# Designing an antibody Fv against a DUF2187 protein

Our target was a DUF2187 domain-containing protein from Bacillota.

Target sequence: MGQIVEFTMEREGLVKEGDRVELKEDCASTMSGQMYYYTIKDAIAMSSNLKRPLKKLSGTVIKVEPQISIYMVSVEIDEE

Starting Fv, numbered sequentially along each chain: VH: QVQLQESGPGLVKPSETLSLTCTVSGFSVSDYNLHWVRQAPGKGLEWLGVINYKGKTAYNTPFTSRLTISVDTSKNQFSLKLSSVTAADTAVYYCARYQDLALDHWGQGTLVTVSS VL: EIVLTQSPDFQSVTPKEKVTITCRASQSGDYIMHWYQQKPDQSPKLLIKHVSELESGIPSRFSGSGSGTDFTLTINSLEAEDAATYYCQQQYYDVITFGQGTKLEIK

The two are predicted to dock like this:
Amino acid sequence: MGQIVEFTMEREGLVKEGDRVELKEDCASTMSGQMYYYTIKDAIAMSSNLKRPLKKLSGTVIKVEPQISIYMVSVEIDEE
Amino acid sequence: QVQLQESGPGLVKPSETLSLTCTVSGFSVSDYNLHWVRQAPGKGLEWLGVINYKGKTAYNTPFTSRLTISVDTSKNQFSLKLSSVTAADTAVYYCARYQDLALDHWGQGTLVTVSS
Amino acid sequence: EIVLTQSPDFQSVTPKEKVTITCRASQSGDYIMHWYQQKPDQSPKLLIKHVSELESGIPSRFSGSGSGTDFTLTINSLEAEDAATYYCQQQYYDVITFGQGTKLEIK
């Protein structure tokens, strides 16, 4: 079972359950170490920051949960 | 050129309804999530709520019973009504656009004073 | 119910020096964090989005960092025009919260 990463998505319908997605990684050097955050390509969807980089930049959307004004997306990252 | 401008009465009596309008240009109100934020004199920023591009609204918890945010697509405007105001509602009120998960453009702000 | 606590509330600073402002969230979690600059008598201006990404037109002396509950805004060589109040802001689900602000004044 791959790591599950949560994304905040601005608009409905940019991805749906079962979709295969590719991620863009961004990182920054800080006084306390490296941090990493991810966006879903072709969607306005961004993950929270991670202390360790993902080993794969692709995965499957396993849940899209509407909130009131935004959408929470869960992606299961592919295993090596 | 993305622009937002607040307008409305600068003075409101206690217990009455504060009503503000944000007029936008350079984009359509129906295409973005649109927010209201206020700032009491000498204090920090306080988020009030949002109307999303589909017309759904979410409000900050203290305001859920008093706040209404609405949109008028034909005028390219969105509005704020805050009922039963007190002196604690005296603040500069800002409208702002949500893009890339951030408030990327803000209006100039308008001061509303609640006073007898 | 996430509270953002900035430190310091106020700092008198000397031009050319490095300034660091911190923002701490009250709960452990993964947050999307932004920073805004508000100069006297002006509206807030988006400075840094997504923790560390400079908004277009923002000078490279500004940088953002952090993870978990601890976030920082750094001005590597302060300019007089940087005298302003700085706010961190997070979003968790539908709810947006701002820090209380950090005011920088030139000494």

Every structure and every effect on binding you will meet here came from a model that predicted and scored the interface, and none was measured.

## Around the heavy-chain loops

We began in CDR-H1 with H:Asp31 to Ser and H:Tyr32 to Trp, where H: and L: mark the antibody's heavy and light chains and target residues carry no prefix. By the score, this variant was about level with the starting design, which remained our reference. H:31 hydrogen-bonded to Arg11 through its backbone, which serine could do just as well, and either aromatic ring at H:32 only grazed that arginine.

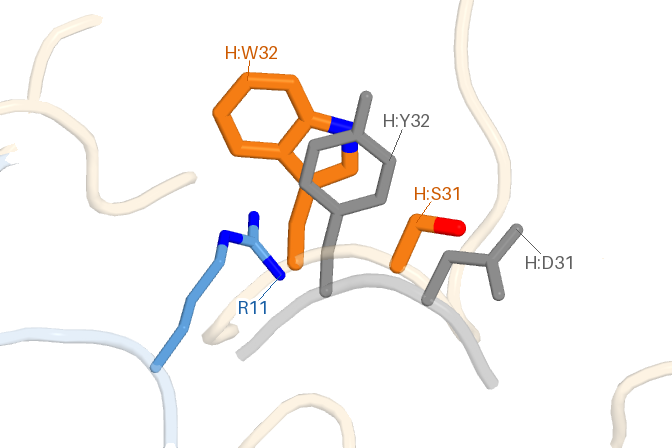
H:Asp31 to Ser and H:Tyr32 to Trp beside Arg11, with old side chains gray, new ones orange and target residues blue. Dashes in these pictures mark polar contacts in a single prediction; the text goes by what most predictions agree on, which may be fewer bonds.

Next came H:Val50 to Ser, H:Tyr98 to Arg and L:Tyr93 to Val, a combination inferior by the score. In the reference, H:Val50 brushed Ser69, H:Tyr98 in CDR-H3 lay against Glu10, and L:Tyr93 in CDR-L3 covered Gln67 and Met72. The variant could not be placed reliably on the target, so we could only suspect that losing two packing rings hurt.

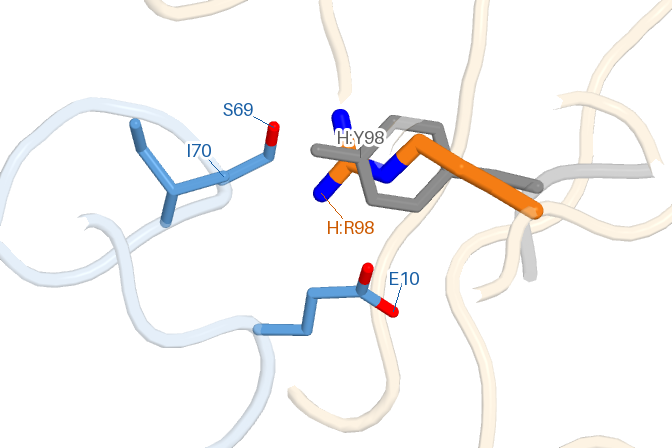
H:Tyr98 to Arg, with Glu10, Ser69 and Ile70.

Changing H:Asn52 to Asp, H:Tyr53 to Leu and L:His50 to Ala, in the two CDR2 loops, gave an inferior score. H:Asn52 had rested on Ser69 and L:His50 on Tyr37 and Met46, while H:Tyr53 had lain along Arg11 and hydrogen-bonded to the Glu12 backbone. No trustworthy complex emerged, but leucine's side chain offers no hydrogen bond, and alanine little surface.

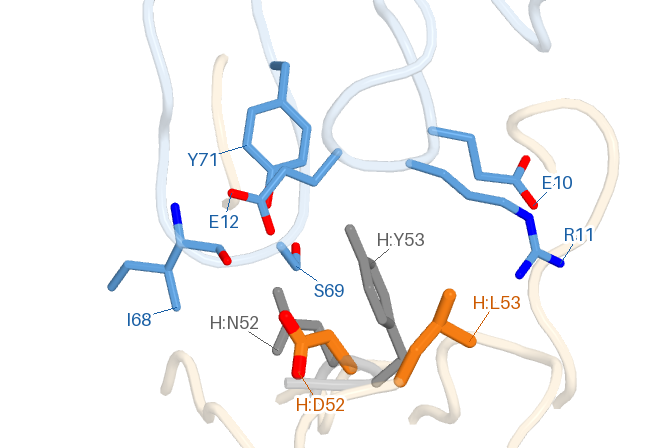
H:Tyr53 to Leu and H:Asn52 to Asp, near Arg11, Glu12, Ile68 and Ser69.

The variant with H:Tyr98 to Phe, L:Ile32 to Thr and L:Gln91 to Arg was inferior by the score. H:Tyr98 had packed against Glu10, whereas L:Ile32 only skimmed Thr8, Met46 and Ser47, and L:Gln91 hardly reached Ile70. With the new arrangement uncertain, no single change could be blamed.

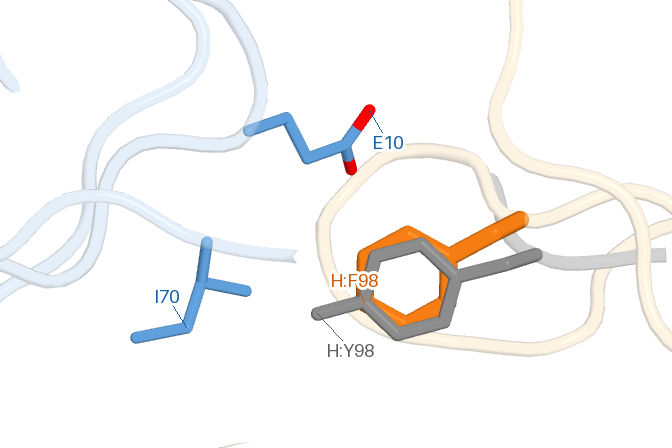
H:Tyr98 to Phe, with Glu10 and Ile70.

## The target loop from Gln67 to Ile70

Pairing H:Asp31 to Gln with L:Asp94 to Val proved inferior by the score. H:Asp31 had used only its backbone, but L:Asp94 in CDR-L3 had nestled into this loop, hydrogen-bonding to the backbone of Ile68, Ser69 and Ile70 and to the Ser69 side chain. Valine's side chain cannot accept such bonds, a likely explanation, although there was no dependable structure to check.

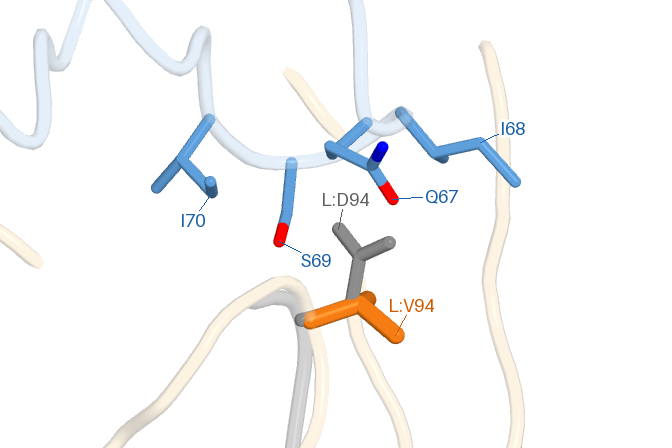
L:Asp94 to Val, facing Gln67, Ile68, Ser69 and Ile70.

What about L:Asp94 to Glu, together with L:Gln91 to Leu? The score rated it inferior, and its placement was again uncertain. L:Gln91 had scarcely touched Ile70, so suspicion fell on glutamate, which kept the charge but may have been too long for aspartate's hydrogen bonds.

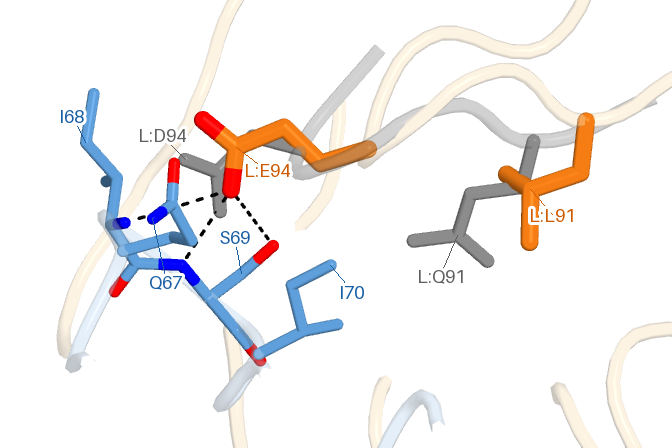
L:Asp94 to Glu and L:Gln91 to Leu, beside the loop from Gln67 to Ile70.

H:Asn33 to Thr with H:Tyr98 to Phe was superior by the score and became the reference. Without its hydroxyl, the ring at H:98 kept Glu10 and also met Ile70, a suitably nonpolar partner. H:33 stayed marginal, H:Asn52 shifted from Ser69 to Ile68, H:Lys56 joined it there, and L:Asp94 lost its bond to Ile70. Better hydrophobic packing may have helped, though the same phenylalanine had already appeared in an inferior variant.

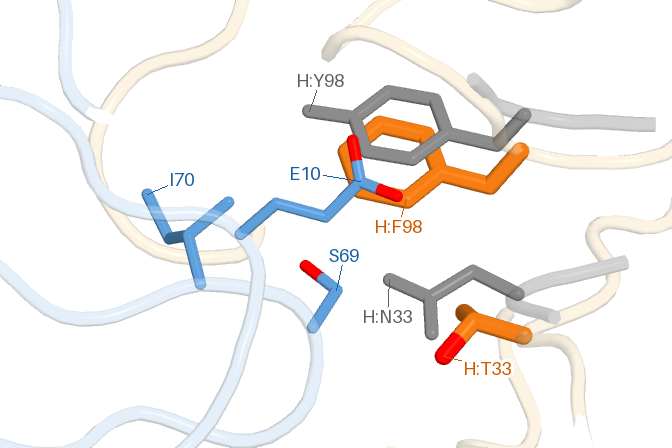
H:Tyr98 to Phe and H:Asn33 to Thr, with Glu10, Ser69 and Ile70.

## The light-chain side, near Tyr37 and Met46

Against this new reference, H:Gln99 to Glu, L:Ile32 to Gly and L:Gln91 to Arg were far inferior by the score. By now L:Ile32 in CDR-L1 sat against Met46 and Ser47, and L:Gln91 bonded to Ser69 and touched Ile70. The variant had no reliable pose, but glycine presumably gave up packing, and glutamate may have been repelled by nearby Glu10.

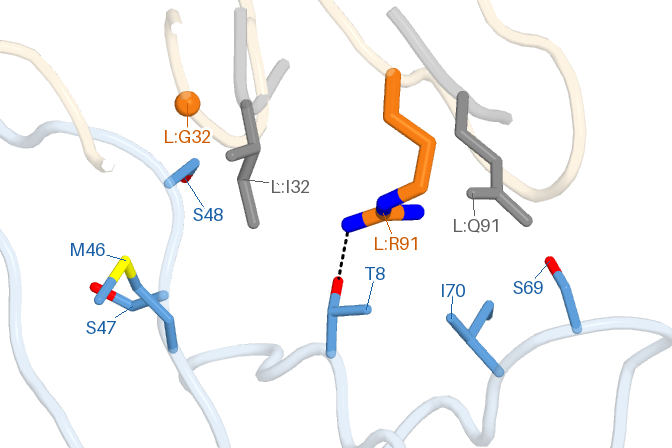
L:Gln91 to Arg and L:Ile32 to Gly, among Met46, Ser47, Ser69 and Ile70.

The reversal H:Thr33 to Asn, along with L:Asp30 to Ser and L:Tyr31 to Phe, earned a superior score, and all three were carried forward. Asparagine now hydrogen-bonded to the Ser69 backbone, where threonine had made only glancing contact. Both CDR-L1 positions stayed at the fringe near Ser48. The new bond may have helped, as may removing a negative charge in the vicinity of Glu6.

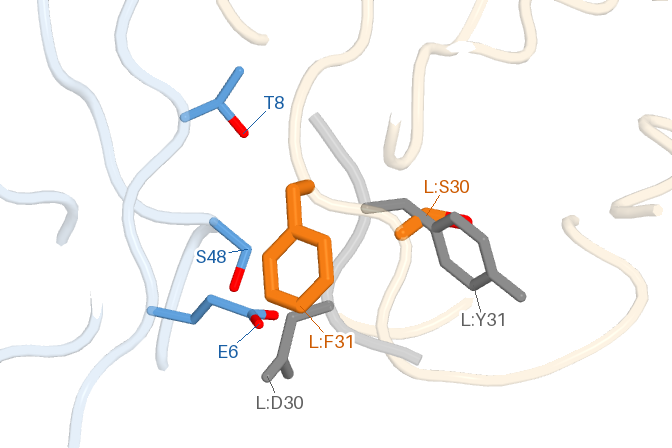
L:Asp30 to Ser and L:Tyr31 to Phe, with Glu6, Thr8 and Ser48.

Then came H:Ala102 to Val, L:Glu53 to Thr and L:Ile96 to Trp. Superior by the score, this variant took over as the reference. Threonine in CDR-L2 hydrogen-bonded to Tyr37, which glutamate had merely brushed. In CDR-L3, isoleucine had made no lasting contact, but the larger tryptophan reached Ser69, packing against it and supplying a hydrogen bond as L:Gln91 lost its own. H:102 stayed off the target, though neighbouring H:Leu101 gained Ile44. Any of these could have contributed.

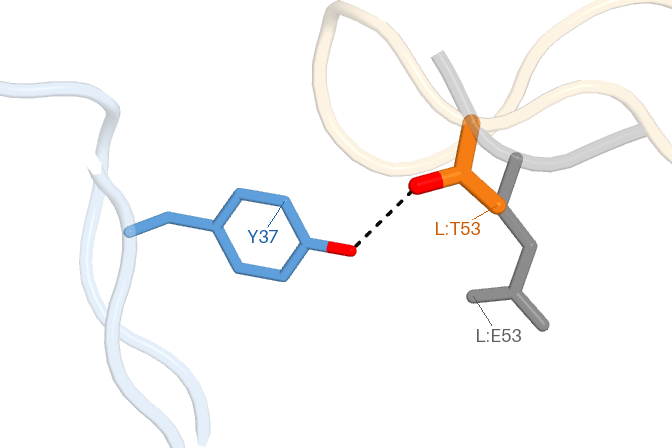
L:Glu53 to Thr, beside Tyr37.

## The heavy chain between Glu10 and Ile68

H:Tyr32 to Gln, H:Asn33 to Tyr and L:His50 to Val made a variant far inferior by the score. Yet H:32 remained peripheral, L:Val50 touched Tyr37 as well as Met46, and H:Tyr33 kept the Ser69 backbone bond while adding contacts with Glu10 and Ile70. Those local contacts did not explain the drop. Perhaps the bulky ring displaced CDR-H2, since H:Asn52 and H:Lys56 both let go of Ile68.

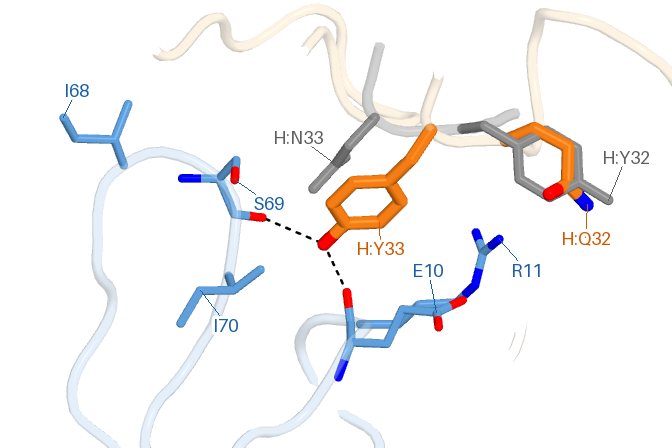
H:Asn33 to Tyr and H:Tyr32 to Gln, near Glu10, Arg11, Ser69 and Ile70.

With H:Lys56 to Val, L:Tyr93 to Arg and H:Leu101 to Met, the score was far inferior. Valine still touched Ile68, and arginine traded tyrosine's Glu65 contacts for a salt bridge to Glu6. In CDR-H3, methionine gained Met9 but lost leucine's packing against Ala45 and Met46 and its backbone bond to Glu10. Branched leucine plausibly fitted that patch better, though its change was never tested alone.

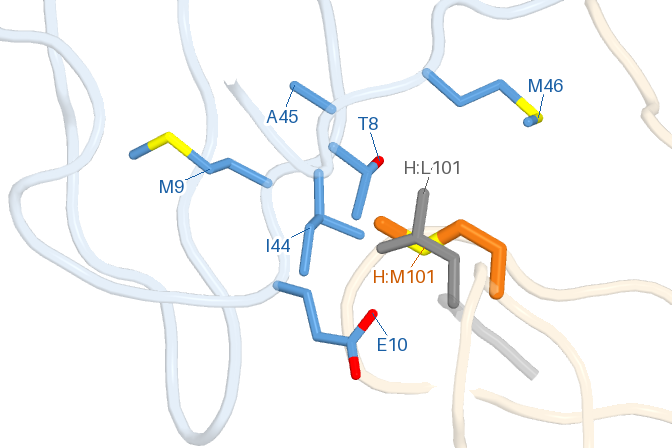
H:Leu101 to Met, among Thr8, Met9, Glu10, Ile44, Ala45 and Met46.

## The light chain near Glu6 and Thr8

L:Ser30 to Ile, L:Phe31 to Tyr and L:Gln91 to Arg came out inferior by the score. Isoleucine touched Ser48 but gave up a hydrogen bond that serine had by then formed with Glu6, while L:31 stayed marginal. Arginine kept Ile70 and bonded to Thr8, but L:Thr53 lost its bond to Tyr37. The long, charged side chain may have shifted the light chain's seating.

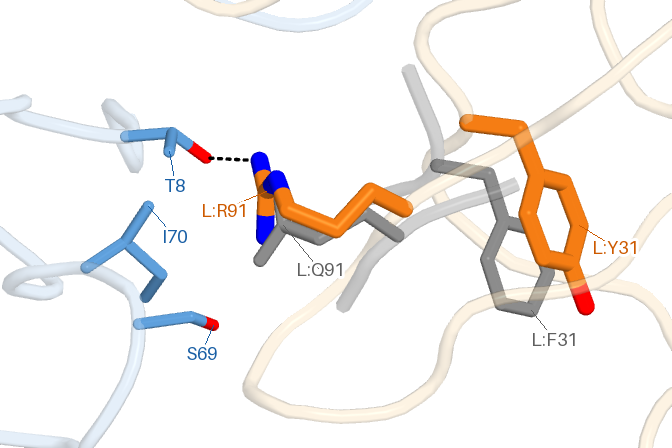
L:Gln91 to Arg and L:Phe31 to Tyr, with Thr8, Ser69 and Ile70.

The combination of H:Asp104 to Ala, L:Ile32 to Leu and L:Met33 to Phe was superior by the score and replaced the reference. Leucine, branching farther from the backbone, spanned Thr8 and Met46, where isoleucine had reached only Met46. Nearby, L:Ser30 settled against Glu6 and L:His50 against Tyr37. Neither H:104 nor L:33 steadily touched the target before or after, but indirect effects remained possible.

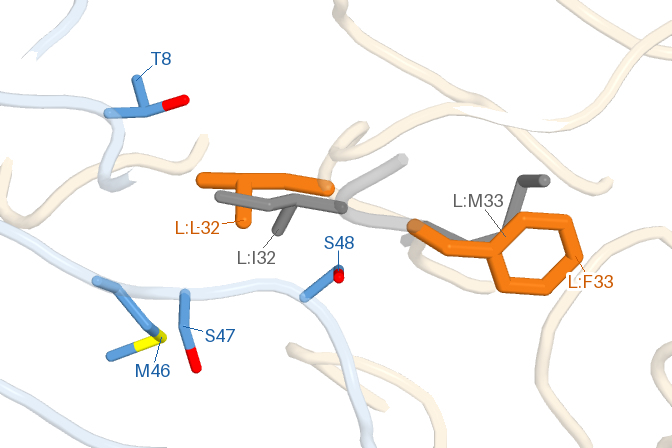
L:Ile32 to Leu and L:Met33 to Phe, near Thr8, Met46, Ser47 and Ser48.

H:Asp100 to Tyr, H:Ala104 to Asp and L:Tyr93 to Arg left the score essentially unchanged, so the reference stood. H:Tyr100 kept the backbone bond to Glu10, removed a like-charge pairing with it and touched Ile44, while H:104 stayed out of contact. Arginine formed salt bridges with Glu6 and Glu65. These gains may have been offset as H:Asn33 lost its bond to Ser69 and H:Asn52 moved off Ile68.

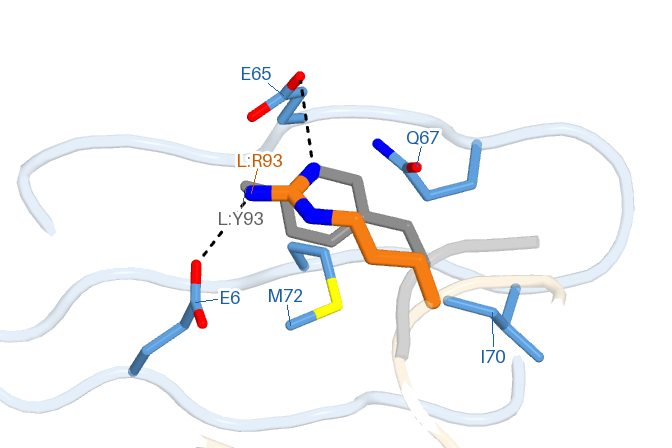
L:Tyr93 to Arg, with Glu6, Glu65, Gln67 and Met72.

## The interface as a whole

The best design was therefore the variant that introduced H:Ala104, L:Leu32 and L:Phe33, far superior to the start by the score. It also inherited H:Phe98, H:Val102, L:Ser30, L:Phe31, L:Thr53 and L:Trp96.

Its sequence: VH: QVQLQESGPGLVKPSETLSLTCTVSGFSVSDYNLHWVRQAPGKGLEWLGVINYKGKTAYNTPFTSRLTISVDTSKNQFSLKLSSVTAADTAVYYCARFQDLVLAHWGQGTLVTVSS VL: EIVLTQSPDFQSVTPKEKVTITCRASQSGSFLFHWYQQKPDQSPKLLIKHVSTLESGIPSRFSGSGSGTDFTLTINSLEAEDAATYYCQQQYYDVWTFGQGTKLEIK

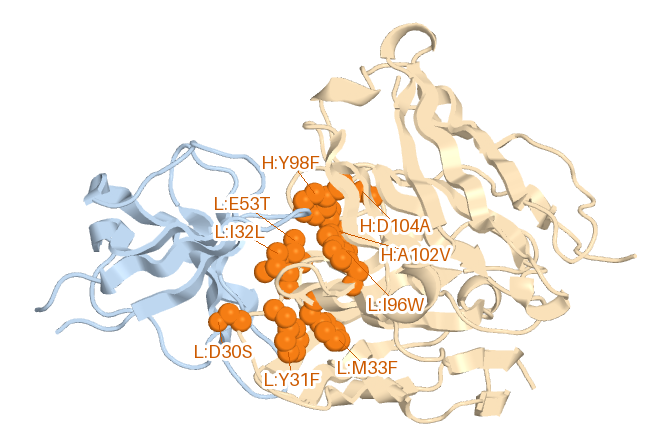
The whole final complex, with the target pale blue, the binder pale orange and side chains that differ from the start as orange spheres.

So what did this target want? Since changes always came in groups, the lessons are inferences. Around the loop from Gln67 to Ile70, the predictions favored short hydrogen-bonding side chains at H:Asn33, H:Asn52 and L:Asp94, flanked by aromatic rings at H:Phe98, L:Tyr93 and L:Trp96. Over Thr8 and Met46 they favored leucines at H:101 and L:32, with small hydroxyl side chains at L:30 and L:53 reaching Glu6 and Tyr37. Along Glu10 to Glu12, the best design kept the backbone bonds of CDR-H3, the ring of H:Tyr53 and a salt bridge from H:Lys54.

The predictions went against variants that put arginine at L:91, replaced L:Asp94 or H:Leu101, shrank L:32 or placed a bulky ring at H:33. And extra contacts brought no predicted gain in binding whenever H:Asn52 also lost its hold on Ile68.